# Reading a nanobody interface with a lysozyme inhibitor

The surface this nanobody covers on its target, a lysozyme inhibitor from Acetobacteraceae, is made mostly of loops. One stretch offers small, largely nonpolar side chains. Another mixes histidine, cysteine and glycine with aspartates, and a third runs from the end of a helix through a proline to two more aspartates.

Target sequence: MKKLPFLALALCLATPAFAQSTQTTADLVNTVKYRHAYQTMTELPDWVTKAAAVSAPAETLKQNGKTYLTGHLCKPHDCGDHQLDVVFSEDGKATWGLLSRRYGKTLYQLPLGEPNAETLAVLTASYHKNNPDDPAK

Starting nanobody: EVQLVESGGGLVQPGRSLTLSCAASGFTIDVYEMGWYRQAPGKQRELVAAIKFDYPSYADSVKGRFTISRDNAKNSIYLQMNSLRPEDTALYYCARGRSLTGLDRVAVWGQGTQVTVSS

Structure prediction before any mutation:
């Protein structure tokens, strides 16, 4: 009786192909070619850092039995694609943010100020309140 | 059903004023960017004015003459058009979108209201 070996069809996940350079990342960042572009990438624009922005009235949001003071602002002339949601601590010692950037249909979000999971959920709720056409969570 | 219904168009003489209204139904306008486009015969629709929250913006050709406003309680936006010129003659459309910076970014259009500025 001939048994064929069971050929398990392994689902191969393609791994990215990487090649090492003779320069480190720090070496590249410190070159004239890349230094300015890198510094620009790490900086936030004035509409964010100075709130030189289109600004919603501040609101309160009740979630998990707590009340949060929230804000929403966006980039002048480009509010659909560039938004910032904010949570303000009651004592004024901290704020947390969720910076949202849309490239076509892709949404990129960056938490600011290291919000915890609860604060991030409030920021996300503020985002969705201001973007009702996005899929519901 | 989401709808935008424009009104207030008509025939007016140069230098006169006209107010357009846009009533929204099926959604609340408070968080959307709302605005007015216009289209003259044989031309592409062009943005005239937009408003997000209480922050308006205007095309250069209408700055100082037109004022966009919004009333969340009436779920409506308005376009006050002063010092009208013959080149303002167009079909005026109310629009809603994530951004009004391009025609492909508009999600909802009204049917339009005609404005004719003529001696």

Structures and outcomes alike are computed predictions, and none has been confirmed by experiment. Each design is compared with the parent, meaning the best design so far, and all substitutions are in the binder.

## The edge of CDR3 and the CDR2 contact

The first design, D104->E in CDR3, is expected to bind about as well as the parent. Neither side chain makes a lasting contact with the target, so the same charge on a slightly longer arm probably has little to act on. The parent keeps D104.

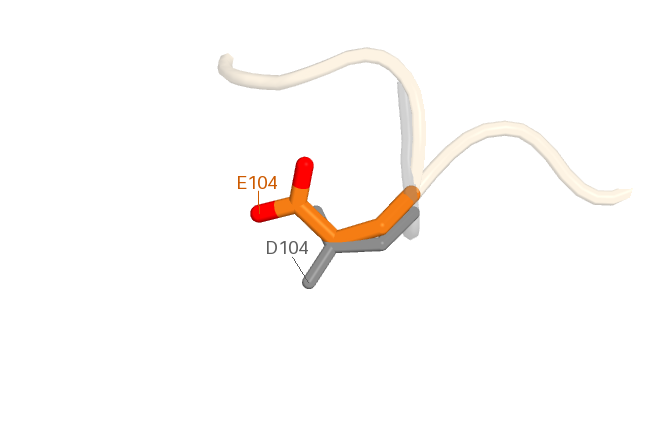
D104->E, with the old side chain in gray and the new one in orange; target residues, blue in close-ups, are too distant to appear here. Each close-up shows one of several predicted models, with close polar atoms joined by dashes; the discussion ignores those that don't recur across predictions.

With F53->W in CDR2, the nanobody is expected to be a weaker binder. F53 rests against target A56 and H72, whereas the tryptophan variant cannot be placed reliably. The site may have room for a single ring but not the larger indole, and F53 stays.

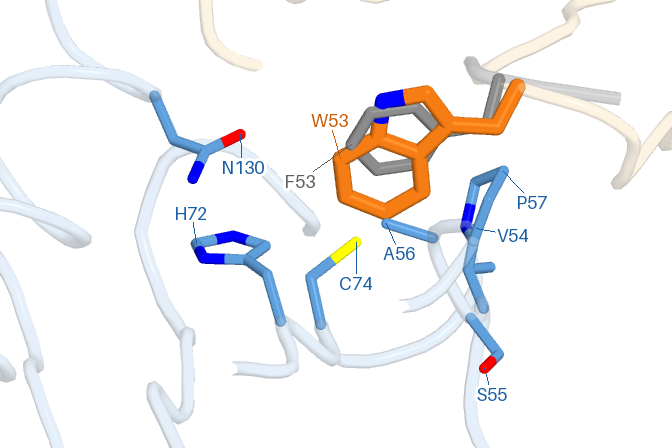
F53->W among target residues including V54, S55, A56 and H72.

Combining S99->G and G102->F in CDR3 brings a large predicted loss. Neither original residue holds a steady contact, and the variant's position on the target is uncertain, so contacts do not explain the result. Adding one glycine and removing another could alter the loop's shape, but neither substitution can be blamed alone. Both are dropped.

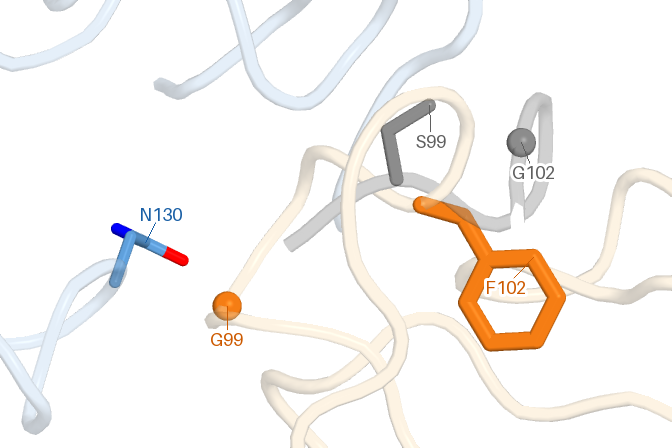
S99->G and G102->F laid onto the parent's pose, with target N130.

## CDR1 and the contact tyrosines

The next design pairs Y32->H in CDR1 with Y55->I in CDR2 and is expected to be a much weaker binder. In the parent, Y32 lies against target P132 and D133 and hydrogen-bonds to the latter, while binder Y55 covers target V54 and S55. No dependable arrangement emerges for the variant. Shortening one aromatic side chain and replacing the other with a branched one may loosen two patches at once, though their shares are unknown. Both tyrosines remain.

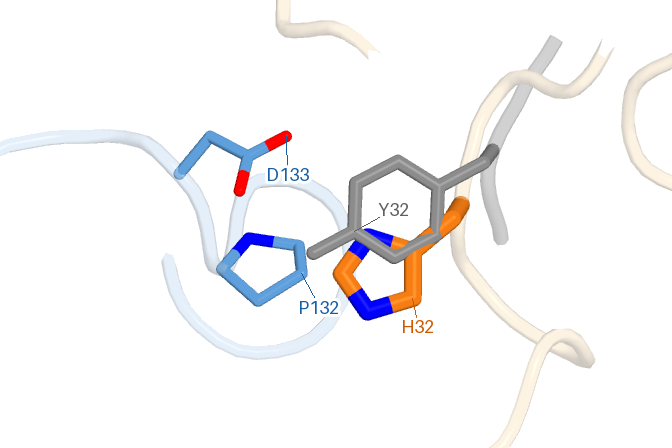
Y32->H beside target P132 and D133.

V31->I in CDR1 gives a large predicted loss. The valine sits against target N130 and P132, where the helix gives way to a loop, and with isoleucine the binding geometry becomes uncertain. Since the two differ by only one methylene group, a tight fit is a plausible explanation. V31 is retained.

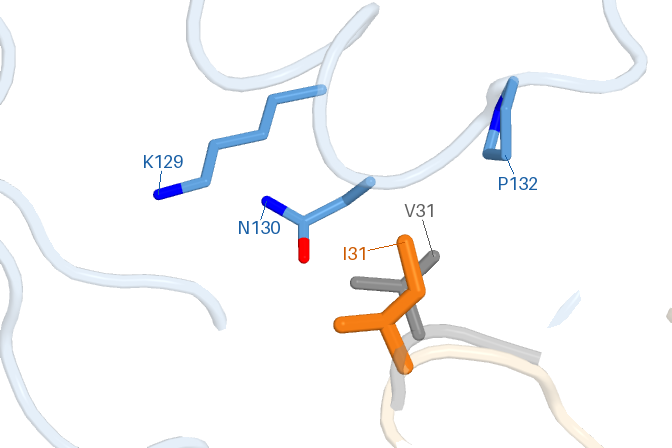
V31->I next to target K129, N130 and P132.

## CDR3 and the acidic loops

S99->D yields a predicted gain and becomes the new parent. Where serine has no steady partner, aspartate nestles against target G80 and hydrogen-bonds to its backbone. Glycine leaves its backbone accessible, and a carboxylate is a good acceptor for a backbone NH, which may outweigh the nearby negative charge of target D81. Elsewhere, binder F53 picks up a contact with target S55, and binder R98 stops pressing against target R102.

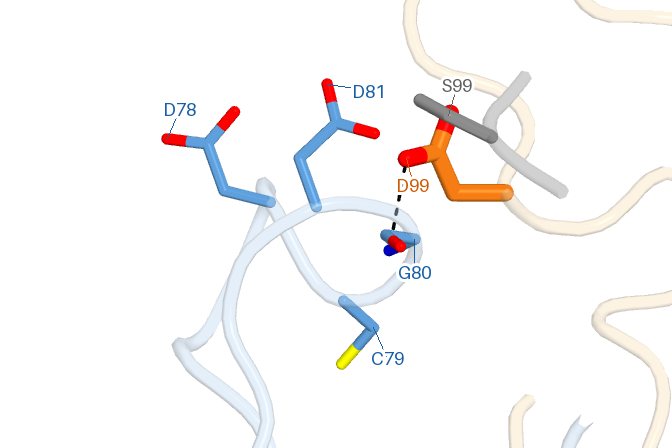
S99->D with target D78, C79, G80 and D81.

On this parent, R96->K leaves predicted binding essentially unchanged. Both arginine and lysine form a salt bridge with target D133, suggesting that either positive group serves here. With nothing gained, R96 is kept.

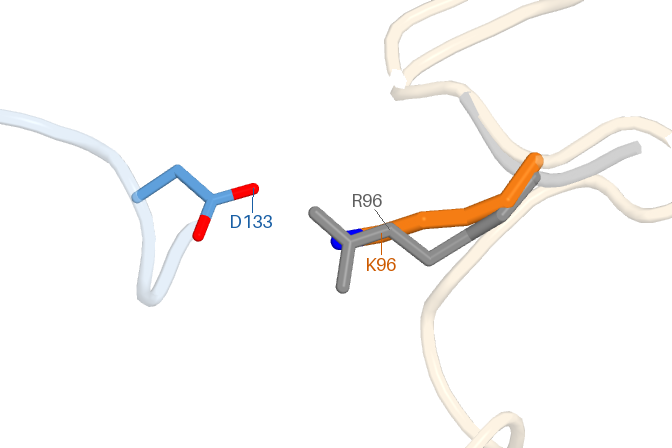
R96->K and target D133.

A design carrying R98->V is expected to be a far weaker binder. R98 touches target G80, hydrogen-bonds to target N131 and forms a salt bridge with target D134, despite lying near the positive target R102. The valine variant has no trustworthy placement. A short, nonpolar side chain can supply neither polar interaction, which probably costs more than relieving the repulsion saves. R98 stays.

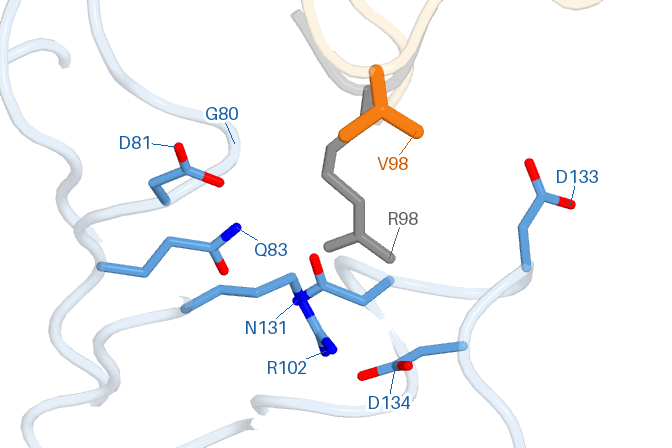
R98->V amid target residues including G80, R102, N131 and D134.

Making Y32->F and D99->Y together leads to a large predicted loss, and neither is carried forward. Phenylalanine lacks the hydroxyl that likely bonds Y32 to target D133, and tyrosine puts a bulky ring where D99 meets the backbone of target G80. Either change could be responsible, and the modelled complex is too uncertain to show new contacts.

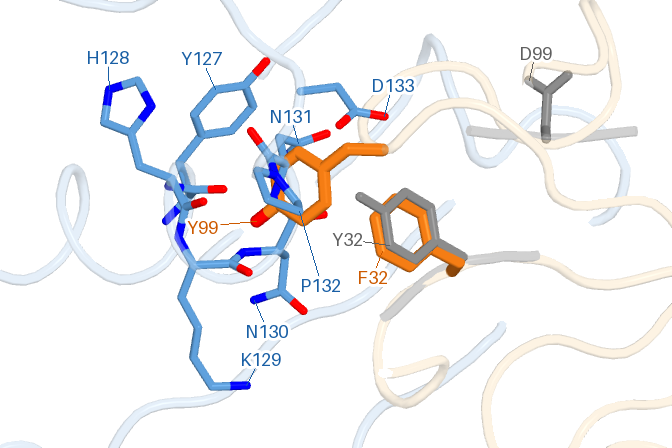
D99->Y and Y32->F laid onto the parent's pose, with the target stretch from Y127 to D133.

T101->L is expected to make a weaker binder. Threonine only grazes target H77 and D78, while leucine settles against that aspartate. Binder D99 now also lies near target D78, and binder R98 again presses on target R102. A nonpolar group beside a carboxylate, along with these like-charge encounters, may account for the loss. The parent keeps T101.

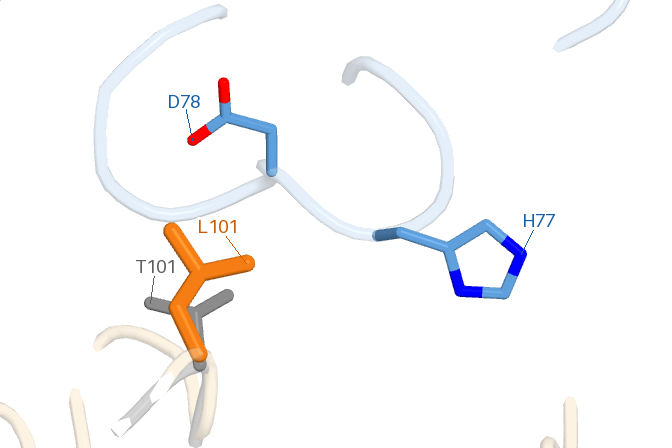
T101->L beside target H77 and D78.

A107->V makes no appreciable difference to predicted binding. Neither alanine nor valine engages the target consistently, so the added nonpolar bulk appears to go unused, and the substitution is set aside.

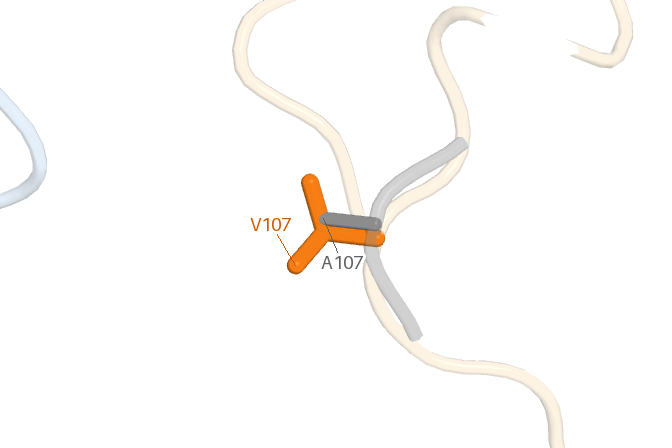
A107->V, with no target residue near enough to be drawn.

A large predicted loss follows from D99->G. The side chain that meets target G80 is gone, and the variant finds no well-defined position. Glycine may also make CDR3 more flexible, which would fit the earlier paired design that had glycine here. D99 remains.

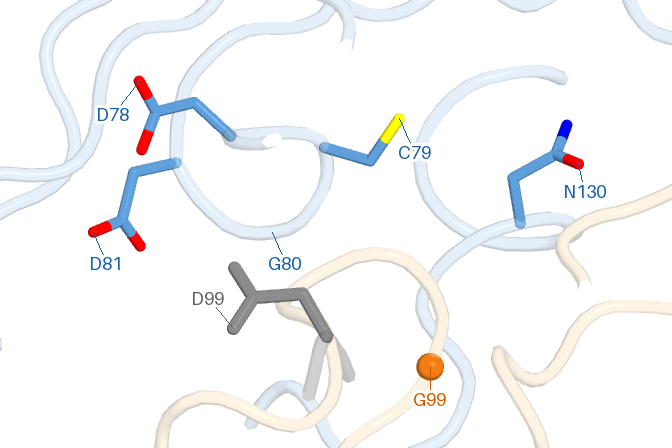
D99->G laid onto the parent's pose, with target D78, C79, G80, D81 and N130.

The design with T101->Y and A107->Q is expected to be a much stronger binder, and it becomes the parent. Y101 lies against target H77, which threonine only brushes. Q107 hydrogen-bonds to target D133, something the side chains of alanine and valine cannot do. Meanwhile, binder R98 loses its hydrogen bond to target N131, and the acidic neighbour of binder D99 switches from target D81 to D78. Both new contacts plausibly help, but this design cannot divide the credit.

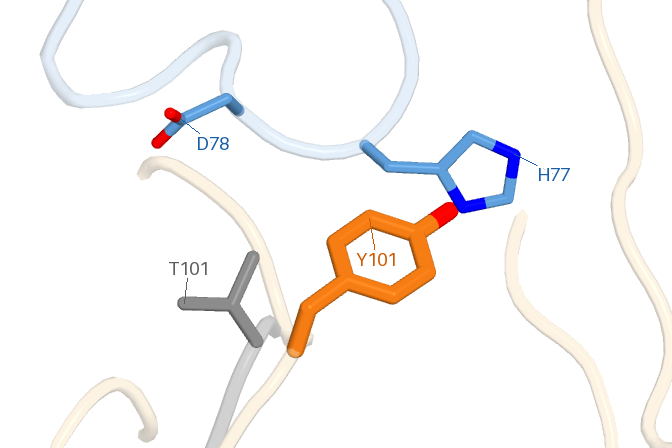
T101->Y with target H77 and D78.

## Ring contacts in CDR2 and CDR3

Y55->R produces a predicted loss against this parent. Tyrosine covers target V54 and S55. Arginine keeps the first of these contacts, reaches target P76 and hydrogen-bonds to the backbone of target A53, but gives up target S55. A flat ring may suit this uncharged stretch better than a flexible, charged chain, even one that adds a hydrogen bond. Y55 is kept.

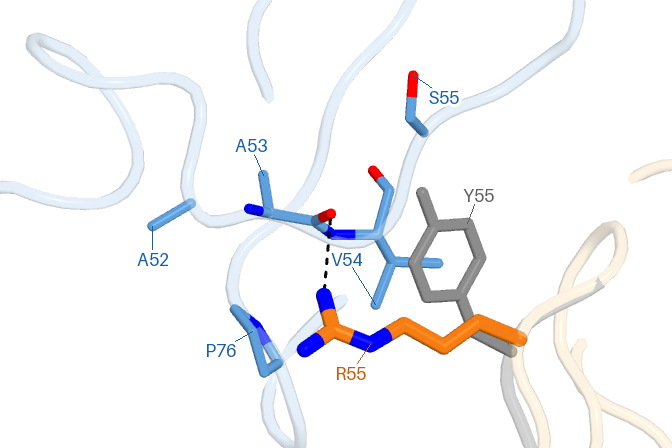
Y55->R among target residues including A53, V54, S55 and P76.

With Y101->Q, the design is expected to be a weaker binder, so Y101 stays. Both residues touch target H77, and the contact alone does not explain the difference. An aromatic ring probably meets the histidine more favorably than glutamine does, an inference that also fits the results with threonine and leucine.

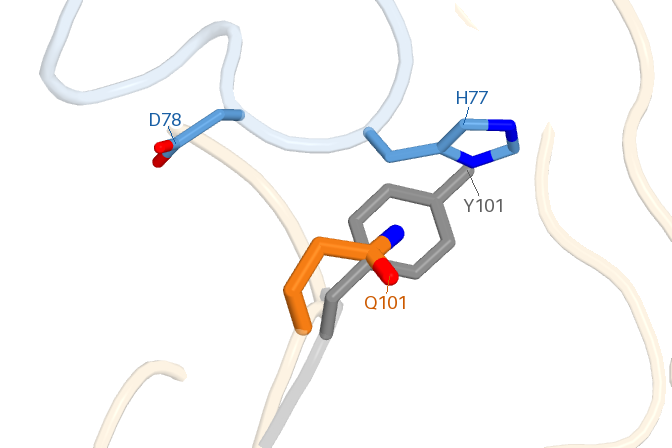
Y101->Q beside target H77 and D78.

## The interface as a whole

The best design overall carries S99->D, T101->Y and A107->Q, all in CDR3. It is expected to be a much stronger binder than the starting nanobody, and its interface is predicted with confidence.

Final sequence: EVQLVESGGGLVQPGRSLTLSCAASGFTIDVYEMGWYRQAPGKQRELVAAIKFDYPSYADSVKGRFTISRDNAKNSIYLQMNSLRPEDTALYYCARGRDLYGLDRVQVWGQGTQVTVSS

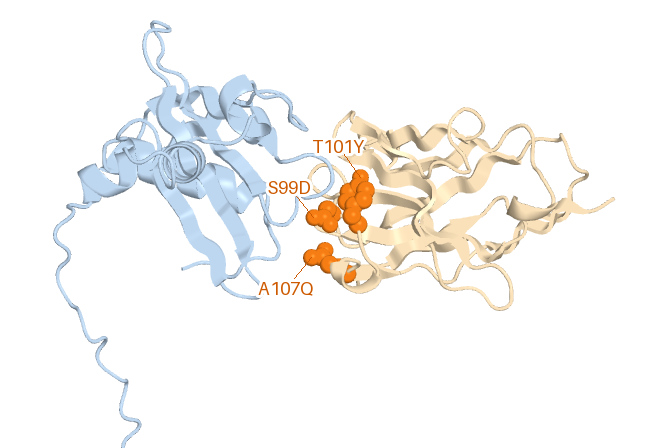
The whole final complex, with the target in pale blue, the binder in pale orange and the side chains that differ from the start as orange spheres.

In CDR1 and CDR2, the predictions favor closely fitted side chains. Binder V31 and Y32 meet target P132, while binder K52, F53 and Y55 gather around target V54. Valine at 31, phenylalanine at 53 and tyrosine at 55 are each preferred to the alternative tried singly. The case for Y32 rests on its contacts and on paired substitutions, and K52 is untested.

In CDR3, they favor polar partners for the acidic loops. Binder R96, R98 and R105 pair with target D133, D134 and D81, respectively, and lysine serves about equally at 96. Aspartate at binder position 99 hydrogen-bonds to the backbone of target C79 and G80 in the final design, showing that an acidic patch can accommodate an acid. Tyrosine at 101 covers target H77, and glutamine at 107 reaches target D133, although its separate contribution is unknown.

The predictions argue against extra bulk at binder positions 31 and 53, arginine at 55, a short nonpolar residue at 98, glycine at 99, and leucine or glutamine at 101. Conservative changes that still do not reach the target, such as glutamate at 104 or valine at 107, bring no predicted gain.